Reading a binding surface: a nanobody against a bacterial acyl carrier protein

The surface covered here is a mixed one: greasy side chains, several of them aromatic, lie between acids and lysines, and the patch runs from helices into the loops beside them. It belongs to an acyl carrier protein from Bacteroidota, one of a family that carries growing acyl chains between enzymes. The binder is a nanobody, a single antibody domain that reaches its target mainly through three loops, CDR1, CDR2 and CDR3.

Target sequence: MEKEIKLGVYRILRKLGVNREEIYPEAKFNTDYFFDDMDWNCFLFFIESKFNISISDDEQKELVTVANTIDIVDRHVHAMHIN
Starting nanobody: QVQLQESGGGLVQAGGSLRLSCAASGSLDDVLLMGWYRQAPGKEREFVAGILDDEYINYADSVKGRFTISRDNAKNTVYLQMNSLKPEDTAVYYCAVMVLVPSGGSGYRGRLEDYWGQGTQVTVSS

This is the structural model for those sequences.
Amino acid sequence: MEKEIKLGVYRILRKLGVNREEIYPEAKFNTDYFFDDMDWNCFLFFIESKFNISISDDEQKELVTVANTIDIVDRHVHAMHIN
Amino acid sequence: QVQLQESGGGLVQAGGSLRLSCAASGSLDDVLLMGWYRQAPGKEREFVAGILDDEYINYADSVKGRFTISRDNAKNTVYLQMNSLKPEDTAVYYCAVMVLVPSGGSGYRGRLEDYWGQGTQVTVSS
């Protein structure tokens, strides 16, 4: 479950042009990947589409690192009881 | 460079339907997303729908169930089928394309570039 979420998030970052060697849980979107508004909007689009979730404005404020994203997606997926 | 040509806007009664089209031309090899945005008078531009392929499709909550986005890769055209239209849907609708431009071998990630159409007016009368 979490491994599949992690791999999905990593694949999305690769689609946005992030090199494989630079993808790790502690990486920050703004300071390590230099996401601008366009990068961010695309990232959210892919995440919400891939996992069929809706990330609230308040939750978006928590999305500082790759790990934060995995955690938020994991919360939504477990709330849907998809085991 | 990408050029976008929108069509299909107009005046329609509430409850009616319209189909918007956006034809893209130019350098399309690295297109990530095609989509639709809208801007009503006095409001900020807002996302309506976006598509990469069958797996990556999303809609604004306000249009889910009423609007359908689709893409014809052979024609490099994206469509927005708008059903059950409401006066609140009145806006200028913009087609947008996002392209990933390679870094040129420097080791940096590529950069996203966006391209926008001129917009097409949709007016829904009550």
């Amino acid at each position: 479950m979490e491994k599949e979420i992690k791999l999905g998030v990593y694949r999305i970052l690769r689609k946005l042009g992030v090199n494989r060697e630079e993808i790790y849980p502690e990486a920050k979107f703004n300071t390590d990947y230099f996401f601008d508004d366009m990068d961010w909007n695309c990232f959210l689009f892919f995440i919400e589409s891939k996992f069929n979730i809706s990330i609230s404005d308040d939750e978006q404020k928590e999305l500082v690192t790759v790990a934060n994203t995995i955690d938020i997606v994991d919360r939504h997926v477990h709330a849907m009881h998809i085991n | 460079q990408v050029q976008l040509q929108e069509s299909g806007g107009g005046l329609v009664q509430a409850g009616g339907s319209l189909r918007l089209s956006c034809a893209a031309s130019g350098s399309l090899d690295d297109v990530l997303l095609m989509g639709w945005y809208r801007q009503a008078p006095g409001k900020e531009r807002e996302f309506v729908a976006g598509i990469l392929d069958d797996e990556y499709i999303n809609y604004a909550d306000s249009v889910k169930g009423r609007f359908t986005i689709s893409r014809d890769n052979a024609k490099n055209t994206v469509y927005l089928q708008m059903n059950s239209l409401k006066p609140e849907d009145t806006a200028v609708y913009y087609c947008a394309v996002m392209v990933l431009v390679p870094s040129g071998g420097s080791g940096y990630r590529g950069r996203l570039e966006d391209y926008w159409g001129q917009g097409t007016q949709v007016t829904v009368s009550s």

Residues are numbered sequentially along each chain as shown, not by an antibody scheme. The binding effects described here are plausible but remain predictions, and the structures are computed too; nothing has been measured.

In the starting model, the binder's CDR1 and CDR2 cover the target's Phe45, Phe46 and Lys50. Leu33, Asn58 and the framework residue Phe47 lie against Phe45, Leu52 sits on Phe46, and Glu55 forms a salt bridge with Lys50. CDR3 covers the rest: Met98 and Leu112 rest on the target's Met38 and Cys42, Leu100 on Leu16, and Arg109 reaches Asp39. Every trial below changes several residues at once, so an outcome belongs to the set. Each set is compared with the working design, the best design so far.

Trial 1 is Y56N+G107V+R109S. In CDR2, Tyr56 lies against the target's Lys15, Phe46 and Lys50. In CDR3, the backbone of Gly107 hydrogen-bonds to Asn19, while Arg109 touches Gly17, Val18, Tyr33 and Phe35, bonds to the backbone of Tyr33 and forms a salt bridge with Asp39. Predicted binding is reduced, and the working design stays as it was. The variant's pose is too uncertain to read new contacts from; one likely cost is the positive charge opposite Asp39, which serine cannot replace.

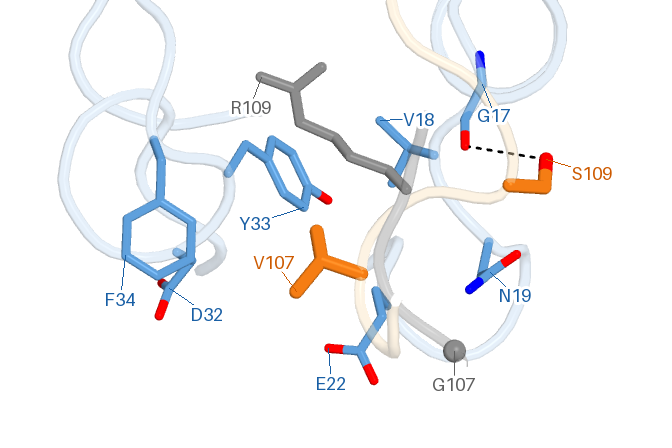
Close-up of R109S and G107V near the target's Asn19, Tyr33 and Phe34, with the old side chains gray, the new ones orange and the target's residues blue. These views use one predicted model apiece and draw its polar contacts as dashes; some don't hold up in repeat predictions, and the text doesn't count them.

Trial 2 is L33Q+L100I+L112I. All three leucines make greasy contacts: Leu33 with Phe45, Leu100 with Leu16, and Leu112 with Met38 and Cys42. By the model, this variant is less likely to bind, so the leucines stay. No trustworthy placement is available for the new side chains. Glutamine's polar end probably suits Phe45 less well than leucine does.

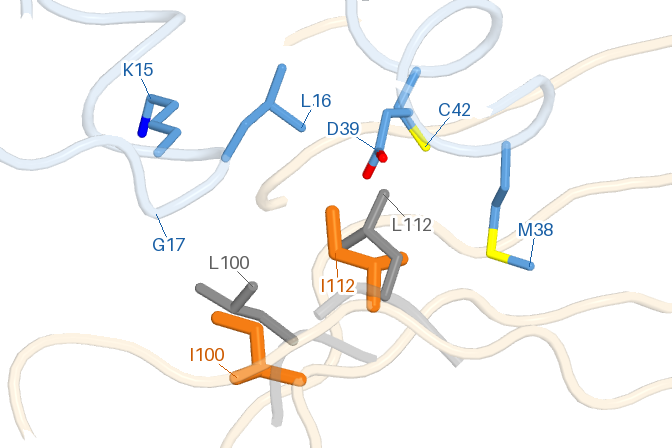
Close-up of L112I and L100I, laid onto the earlier design's pose, near the target's Leu16, Met38 and Cys42.

Trial 3 is N58H+R109M. Asn58, in CDR2, lies against Phe45, and Arg109 has the broad set of contacts described in trial 1. The result is a poorer predicted binder than the working design, which is kept. The model does not settle where the new residues go, but methionine has no charge to offer Asp39, a plausible part of the loss.

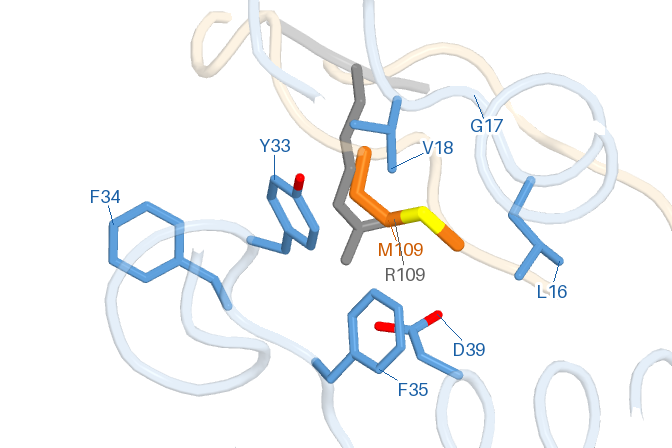
Close-up of R109M near the target's Tyr33, Phe35 and Asp39.

Trial 4 is Y56F+R109D. Tyr56 again starts on Lys15, Phe46 and Lys50, and Arg109 on its loop contacts and Asp39. This pair is expected to reduce affinity, and neither edit is carried forward. The variant's contacts cannot be read with confidence. Aspartate would bring a negative charge towards an acid, which probably hurts; the trial does not judge phenylalanine at 56 by itself.

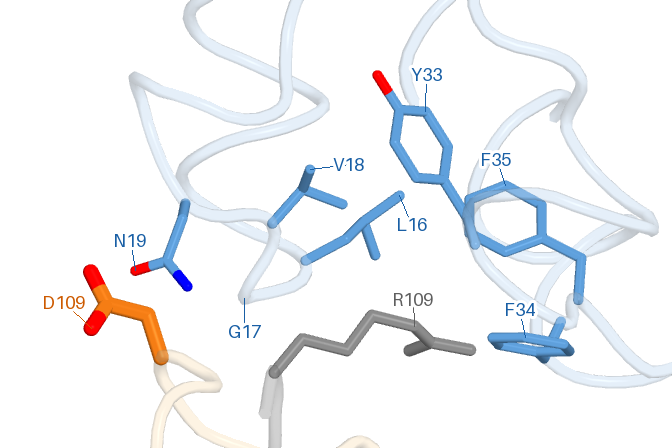
Close-up of R109D near the target's Gly17, Tyr33 and Phe35.

Trial 5 is L33W+I57H. Leu33 rests on Phe45, while Ile57, in CDR2, only grazes Phe45 and Ser49. Predicted binding is again reduced, and the working design does not change. With no dependable pose, the new contacts are unknown. Tryptophan is much larger than leucine and may simply be too big for this spot.

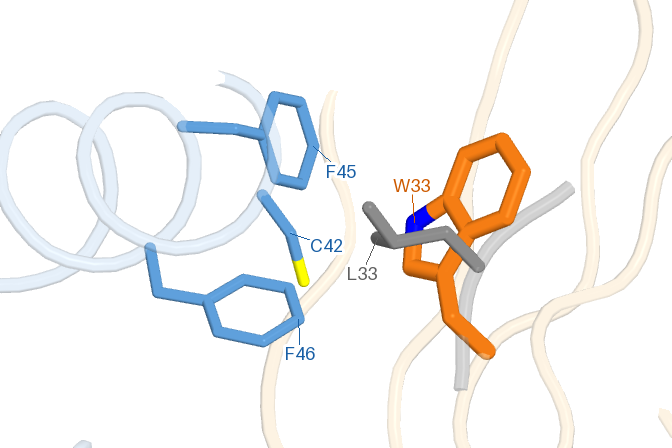
Close-up of L33W near the target's Cys42, Phe45 and Phe46.

Trial 6 is E55D+G107K. Glu55 holds the salt bridge with Lys50, and the backbone of Gly107 bonds to Asn19. The model rates the variant a poorer binder than the working design, so both residues remain. Its placement is uncertain. Aspartate keeps the negative charge on a shorter side chain, so it may reach Lys50 less well.

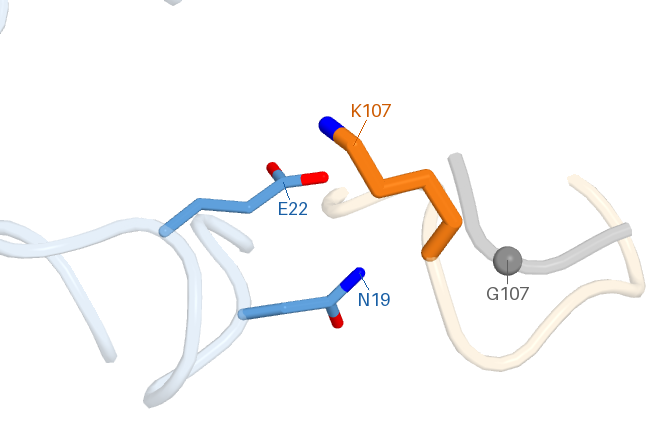
Close-up of G107K, laid onto the earlier design's pose, near the target's Asn19 and Glu22.

Trial 7 is L100A+L112R. Leu100 covers Leu16, and Leu112 covers Met38 and Cys42. The variant is less likely to bind, by the model, and the two leucines are retained. No clear pose supports a detailed account, though alanine offers Leu16 less greasy surface and arginine puts a charge where leucine met nonpolar neighbors.

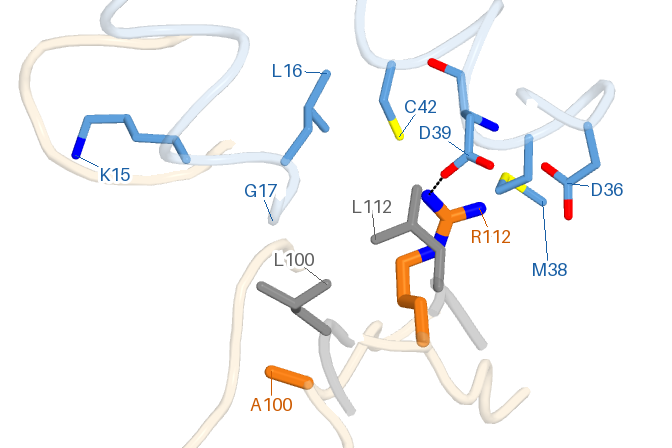
Close-up of L112R and L100A near the target's Leu16, Met38 and Cys42.

Trial 8 is G107T+Y108R. Gly107 supplies the backbone bond to Asn19, and its neighbor Tyr108 has only slight contact with that same residue. This pair is expected to enhance affinity, and both edits enter the working design. Thr107 keeps a backbone link to Asn19 and now touches Glu22 and Tyr33. Arg108 lies along Gly17, Val18, Tyr33 and Phe35, bonds to the backbone of Leu16 and Tyr33, and forms a salt bridge with Asp39. Arg109 gives up some of its own contacts there but gains a backbone bond with Gly17. The new positive charge facing Asp39 is a likely contributor, though the trial cannot separate the two edits.

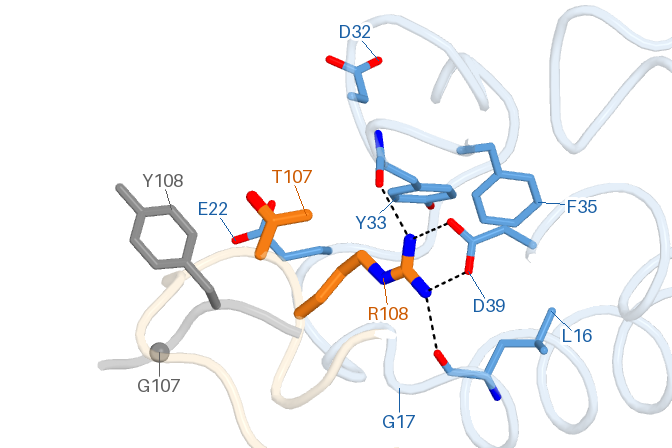
Close-up of Y108R and G107T near the target's Leu16, Glu22, Tyr33 and Asp39.

Trial 9 is L32M+E55D. In the new working design, Leu32 of CDR1 lies on Lys15 and Leu16, and Glu55 both touches Lys50 and forms its salt bridge. Predicted binding falls sharply, and both original residues stay. The model gives no firm view of the replacements. As before, the shorter acid may serve Lys50 less well; the part played by methionine is unclear.

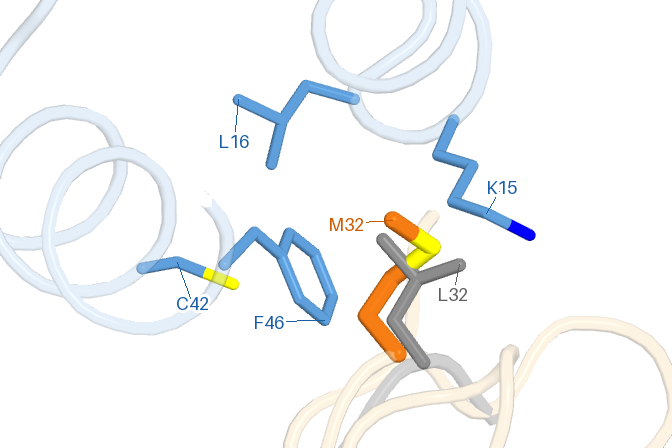
Close-up of L32M, laid onto the earlier design's pose, near the target's Lys15, Leu16 and Phe46.

Trial 10 is S106G+L112V. The backbone of Ser106 bonds to Asn19, and Leu112 sits on Met38 and Cys42. The variant is a better predicted binder, so Gly106 and Val112 join the working design. Gly106 keeps the backbone bond, which does not depend on the lost side chain. Val112 still covers Met38 and Cys42, and adds contact with Asp39 and a backbone bond to it. Thr107 also gains a side-chain bond to the backbone of Asp32. Valine's smaller size may let the loop sit closer, but the two edits are not separated.

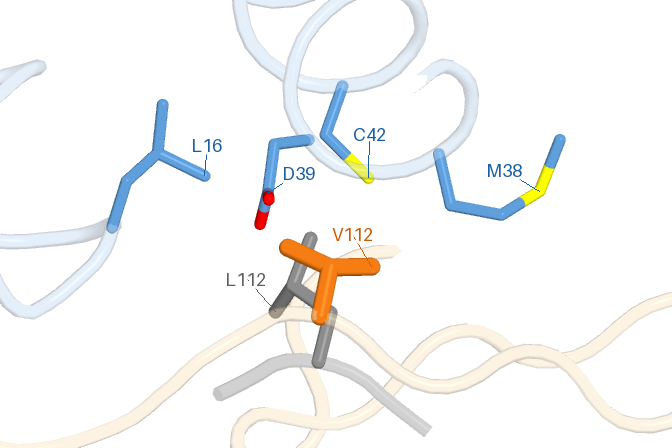
Close-up of L112V near the target's Met38, Asp39 and Cys42.

Trial 11 is L100R+R111G. Leu100 lies on Leu16 and Gly17, and Arg111, further along CDR3, forms a salt bridge with the target's Asp36. By the model, the variant is much less likely to bind, and the working design stands. Arg100 still touches Leu16 and Gly17, but Gly111 has no side chain to pair with Asp36, a probable cost. Gly106 and Thr107 also lose their backbone bonds to Asn19, while Arg109 picks up contacts around Tyr33, Phe34 and Phe35.

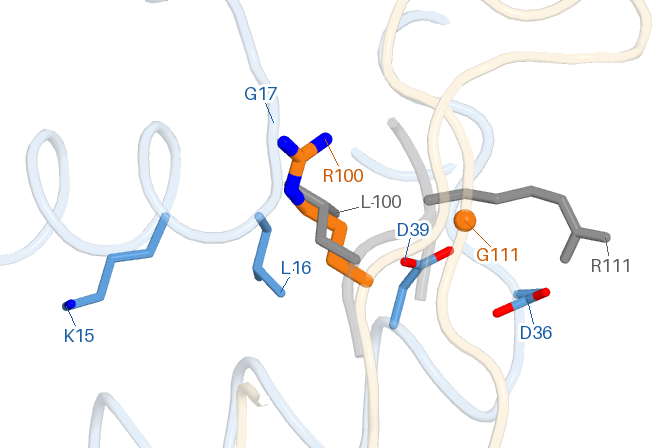
Close-up of L100R and R111G near the target's Leu16, Gly17 and Asp36.

Trial 12 is Y56W+I57L+V112Y. Tyr56 lies on Lys15, Phe46 and Lys50, Ile57 barely meets Phe45 and Ser49, and Val112 covers Met38, Asp39 and Cys42. Affinity is expected to drop by a large margin, and none of the three edits is kept. The pose is not reliable enough to show why. Tyrosine is far bulkier than valine, so crowding at 112 is one possibility.

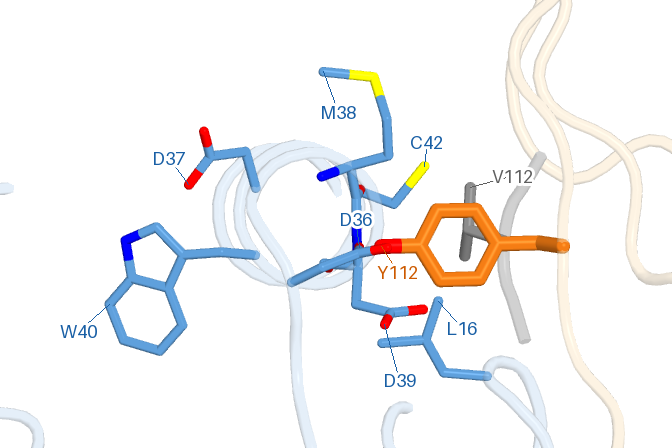
Close-up of V112Y, laid onto the earlier design's pose, near the target's Met38, Asp39 and Cys42.

Trial 13 is E55K+G110I. Glu55 pairs with Lys50, and Gly110 sits in CDR3 with only light contact to Leu16 and Gly17. The variant is a far poorer predicted binder, and the working design is unchanged. Its new contacts remain unresolved, but lysine at 55 would set like charges near each other, a likely problem.

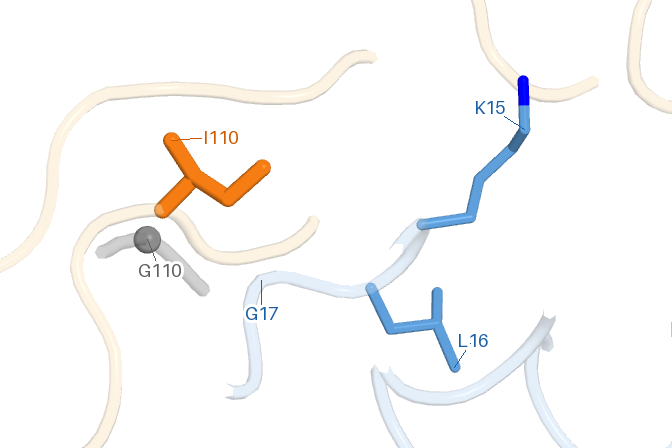
Close-up of G110I near the target's Lys15, Leu16 and Gly17.

Trial 14 is T107G+R108Y, which restores the starting residues at both positions. Thr107 bonds with Asn19, touches Glu22 and reaches the backbone of Asp32; Arg108 spans the loop and pairs with Asp39. Predicted binding is much reduced, so Thr107 and Arg108 stay. Gly107 has no lasting contact with the target, and Tyr108 touches only Phe34. Arg109 recovers some contact with Val18 and Tyr33, evidently without making up the difference. Losing the charge pair through Arg108 probably matters.

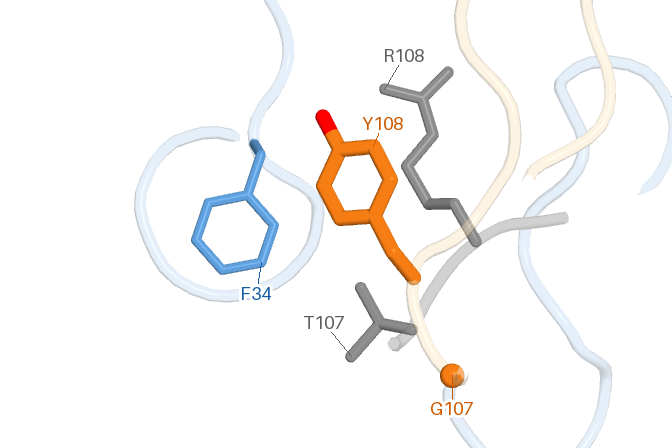
Close-up of R108Y and T107G, with the old binder laid onto the new pose, near the target's Phe34.

Trial 15 is N58Y+G106L. Asn58 lies against Phe45, and the backbone of Gly106 bonds to Asn19. The outcome is a large predicted loss, leaving the working design as it was. No settled pose shows what the new residues do. Both are much bulkier than those they replace, and lack of room is a reasonable guess.

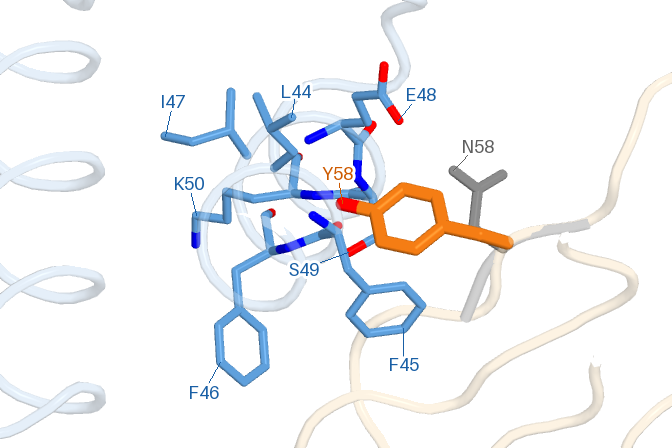
Close-up of N58Y, laid onto the earlier design's pose, near the target's Phe45, Glu48 and Ser49.

Trial 16 is Y56R+R108E. Tyr56 covers Lys15, Phe46 and Lys50, and Arg108 carries the salt bridge to Asp39. The model expects much weaker binding, and neither edit is adopted. Arg56 touches Lys50 but brings a like charge near it, and Glu55 loses its salt bridge there. Glu108 keeps only a backbone bond to Asn19. New contacts from Leu52, Asp53 and Arg109 do not offset this. Reversed charge at both places is the likeliest common cause.

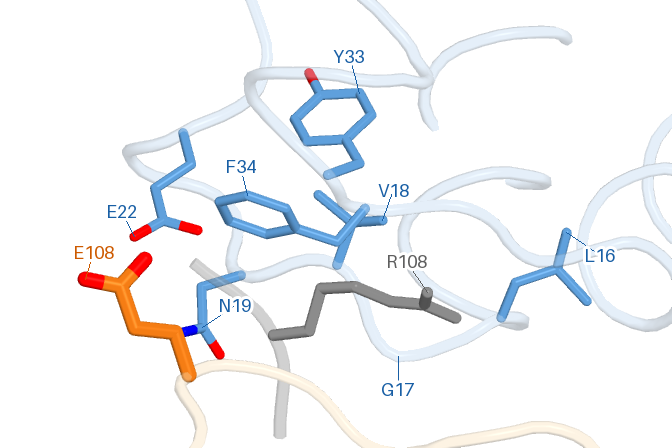
Close-up of R108E near the target's Gly17, Asn19, Tyr33 and Phe34.

Trial 17 is L32V+R108F. Leu32 now sits on Phe46, and Arg108 has the same role as before. This variant is less likely to bind, by the model, and the working design keeps both residues. Val32 still meets Phe46. Phe108 touches Glu22 and Phe34 and has a backbone bond to Asn19, but without a charge it cannot pair with Asp39, the probable weak point. Gly106 and Thr107 lose their bonds to Asn19.

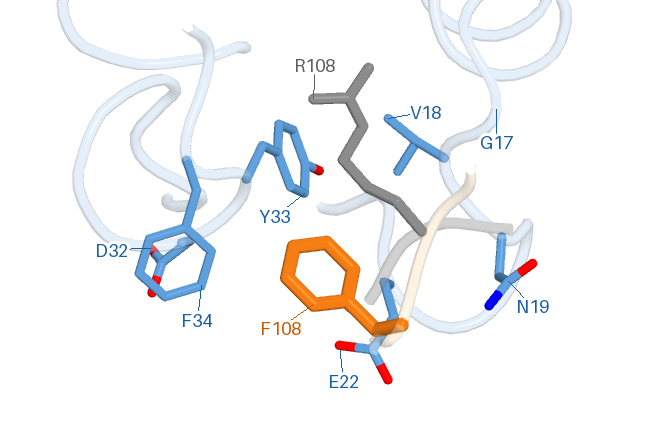
Close-up of R108F near the target's Asn19, Glu22, Tyr33 and Phe34.

Trial 18 is D54E+G105S+R109S. Asp54, in CDR2, and Gly105, in CDR3, have no steady contact with the target; Arg109 lies on Gly17 and shares a backbone bond with it. Predicted binding is improved, and all three edits are carried forward. Glu54 still makes no steady contact, Ser105 touches Phe34, and Ser109 keeps the bond with Gly17 while its backbone adds one to Asn19. Serine was part of a losing set at 109 in trial 1, but there Tyr108 was still in place; with Arg108 now pairing with Asp39, a charge at 109 may be less necessary.

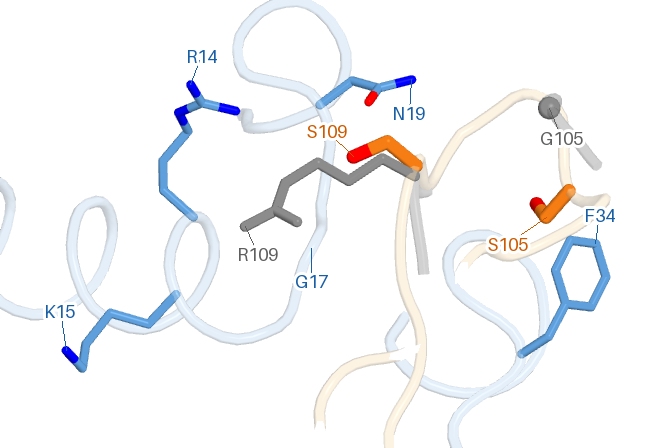
Close-up of R109S and G105S near the target's Gly17, Asn19 and Phe34.

Trial 19 is Y56F+D114A. Tyr56 lies on Lys15, Phe45, Phe46 and Lys50, and Asp114, late in CDR3, touches Met38. The pair makes a better predicted binder, and both edits are kept. Phe56 still covers Phe45, Phe46 and Lys50 without touching Lys15, and Ala114 stays on Met38. Elsewhere, Leu32 touches Phe46 and Asn58 bonds to Glu48. Removing a charge beside greasy Met38 may help, though the share of each edit is unknown.

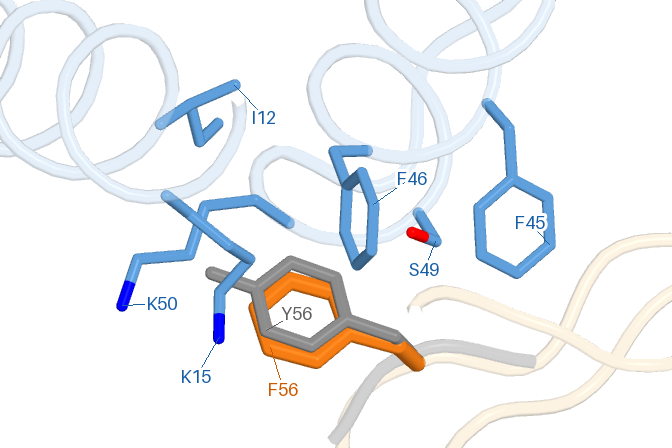
Close-up of Y56F near the target's Phe45, Phe46 and Lys50.

The working design after trial 19 is the best of the series, and by the model it is far more likely to bind than the starting nanobody.

Final design: QVQLQESGGGLVQAGGSLRLSCAASGSLDDVLLMGWYRQAPGKEREFVAGILDEEFINYADSVKGRFTISRDNAKNTVYLQMNSLKPEDTAVYYCAVMVLVPSGSGTRSGRVEAYWGQGTQVTVSS

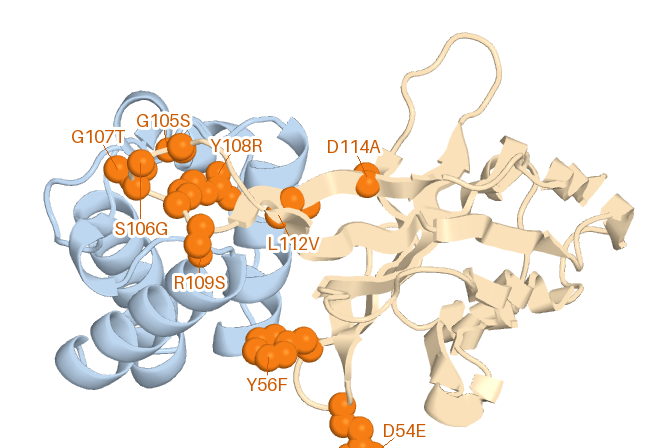
The whole final complex, with the target pale blue, the binder pale orange and the side chains that differ from the start shown as orange spheres.

What does this target want from a binder? The predictions favor a positive charge opposite Asp39, supplied in the final design by Arg108. Tyrosine, glutamate and phenylalanine at 108 all appear in losing sets, though always with a second edit. Beside it, Thr107 suits the stretch from Asn19 to Asp32, while valine, lysine and glycine there belong to poorer sets. Once Arg108 is in place, a small serine is acceptable at 109. Glycine at 106 is favored over leucine, and its bond to Asn19 comes from the backbone, so a large side chain has little to add.

The helical, greasy part of the surface favors nonpolar side chains of the right size. Leu100 against Leu16 outlasts isoleucine, alanine and arginine, and Leu32 and Leu33 also survive every edit tried. Valine at 112 suits Met38 and Cys42, whereas isoleucine, arginine and tyrosine were in losing sets. At 56, an aromatic ring over Phe45, Phe46 and Lys50 looks useful; phenylalanine is in both a losing and a winning set, so its partner matters, and tryptophan does poorly in company. Alanine is accepted at 114, beside Met38.

At 55, glutamate is the choice for Lys50: aspartate and lysine both sit in losing sets. Asn58 is best left alone, since histidine and tyrosine came with losses. The things to avoid are like charges near Lys50 or Asp39, and bulk in the tight parts of CDR3. Because every trial combined edits, these are preferences drawn from patterns, and testing single changes would be the natural way to sharpen them.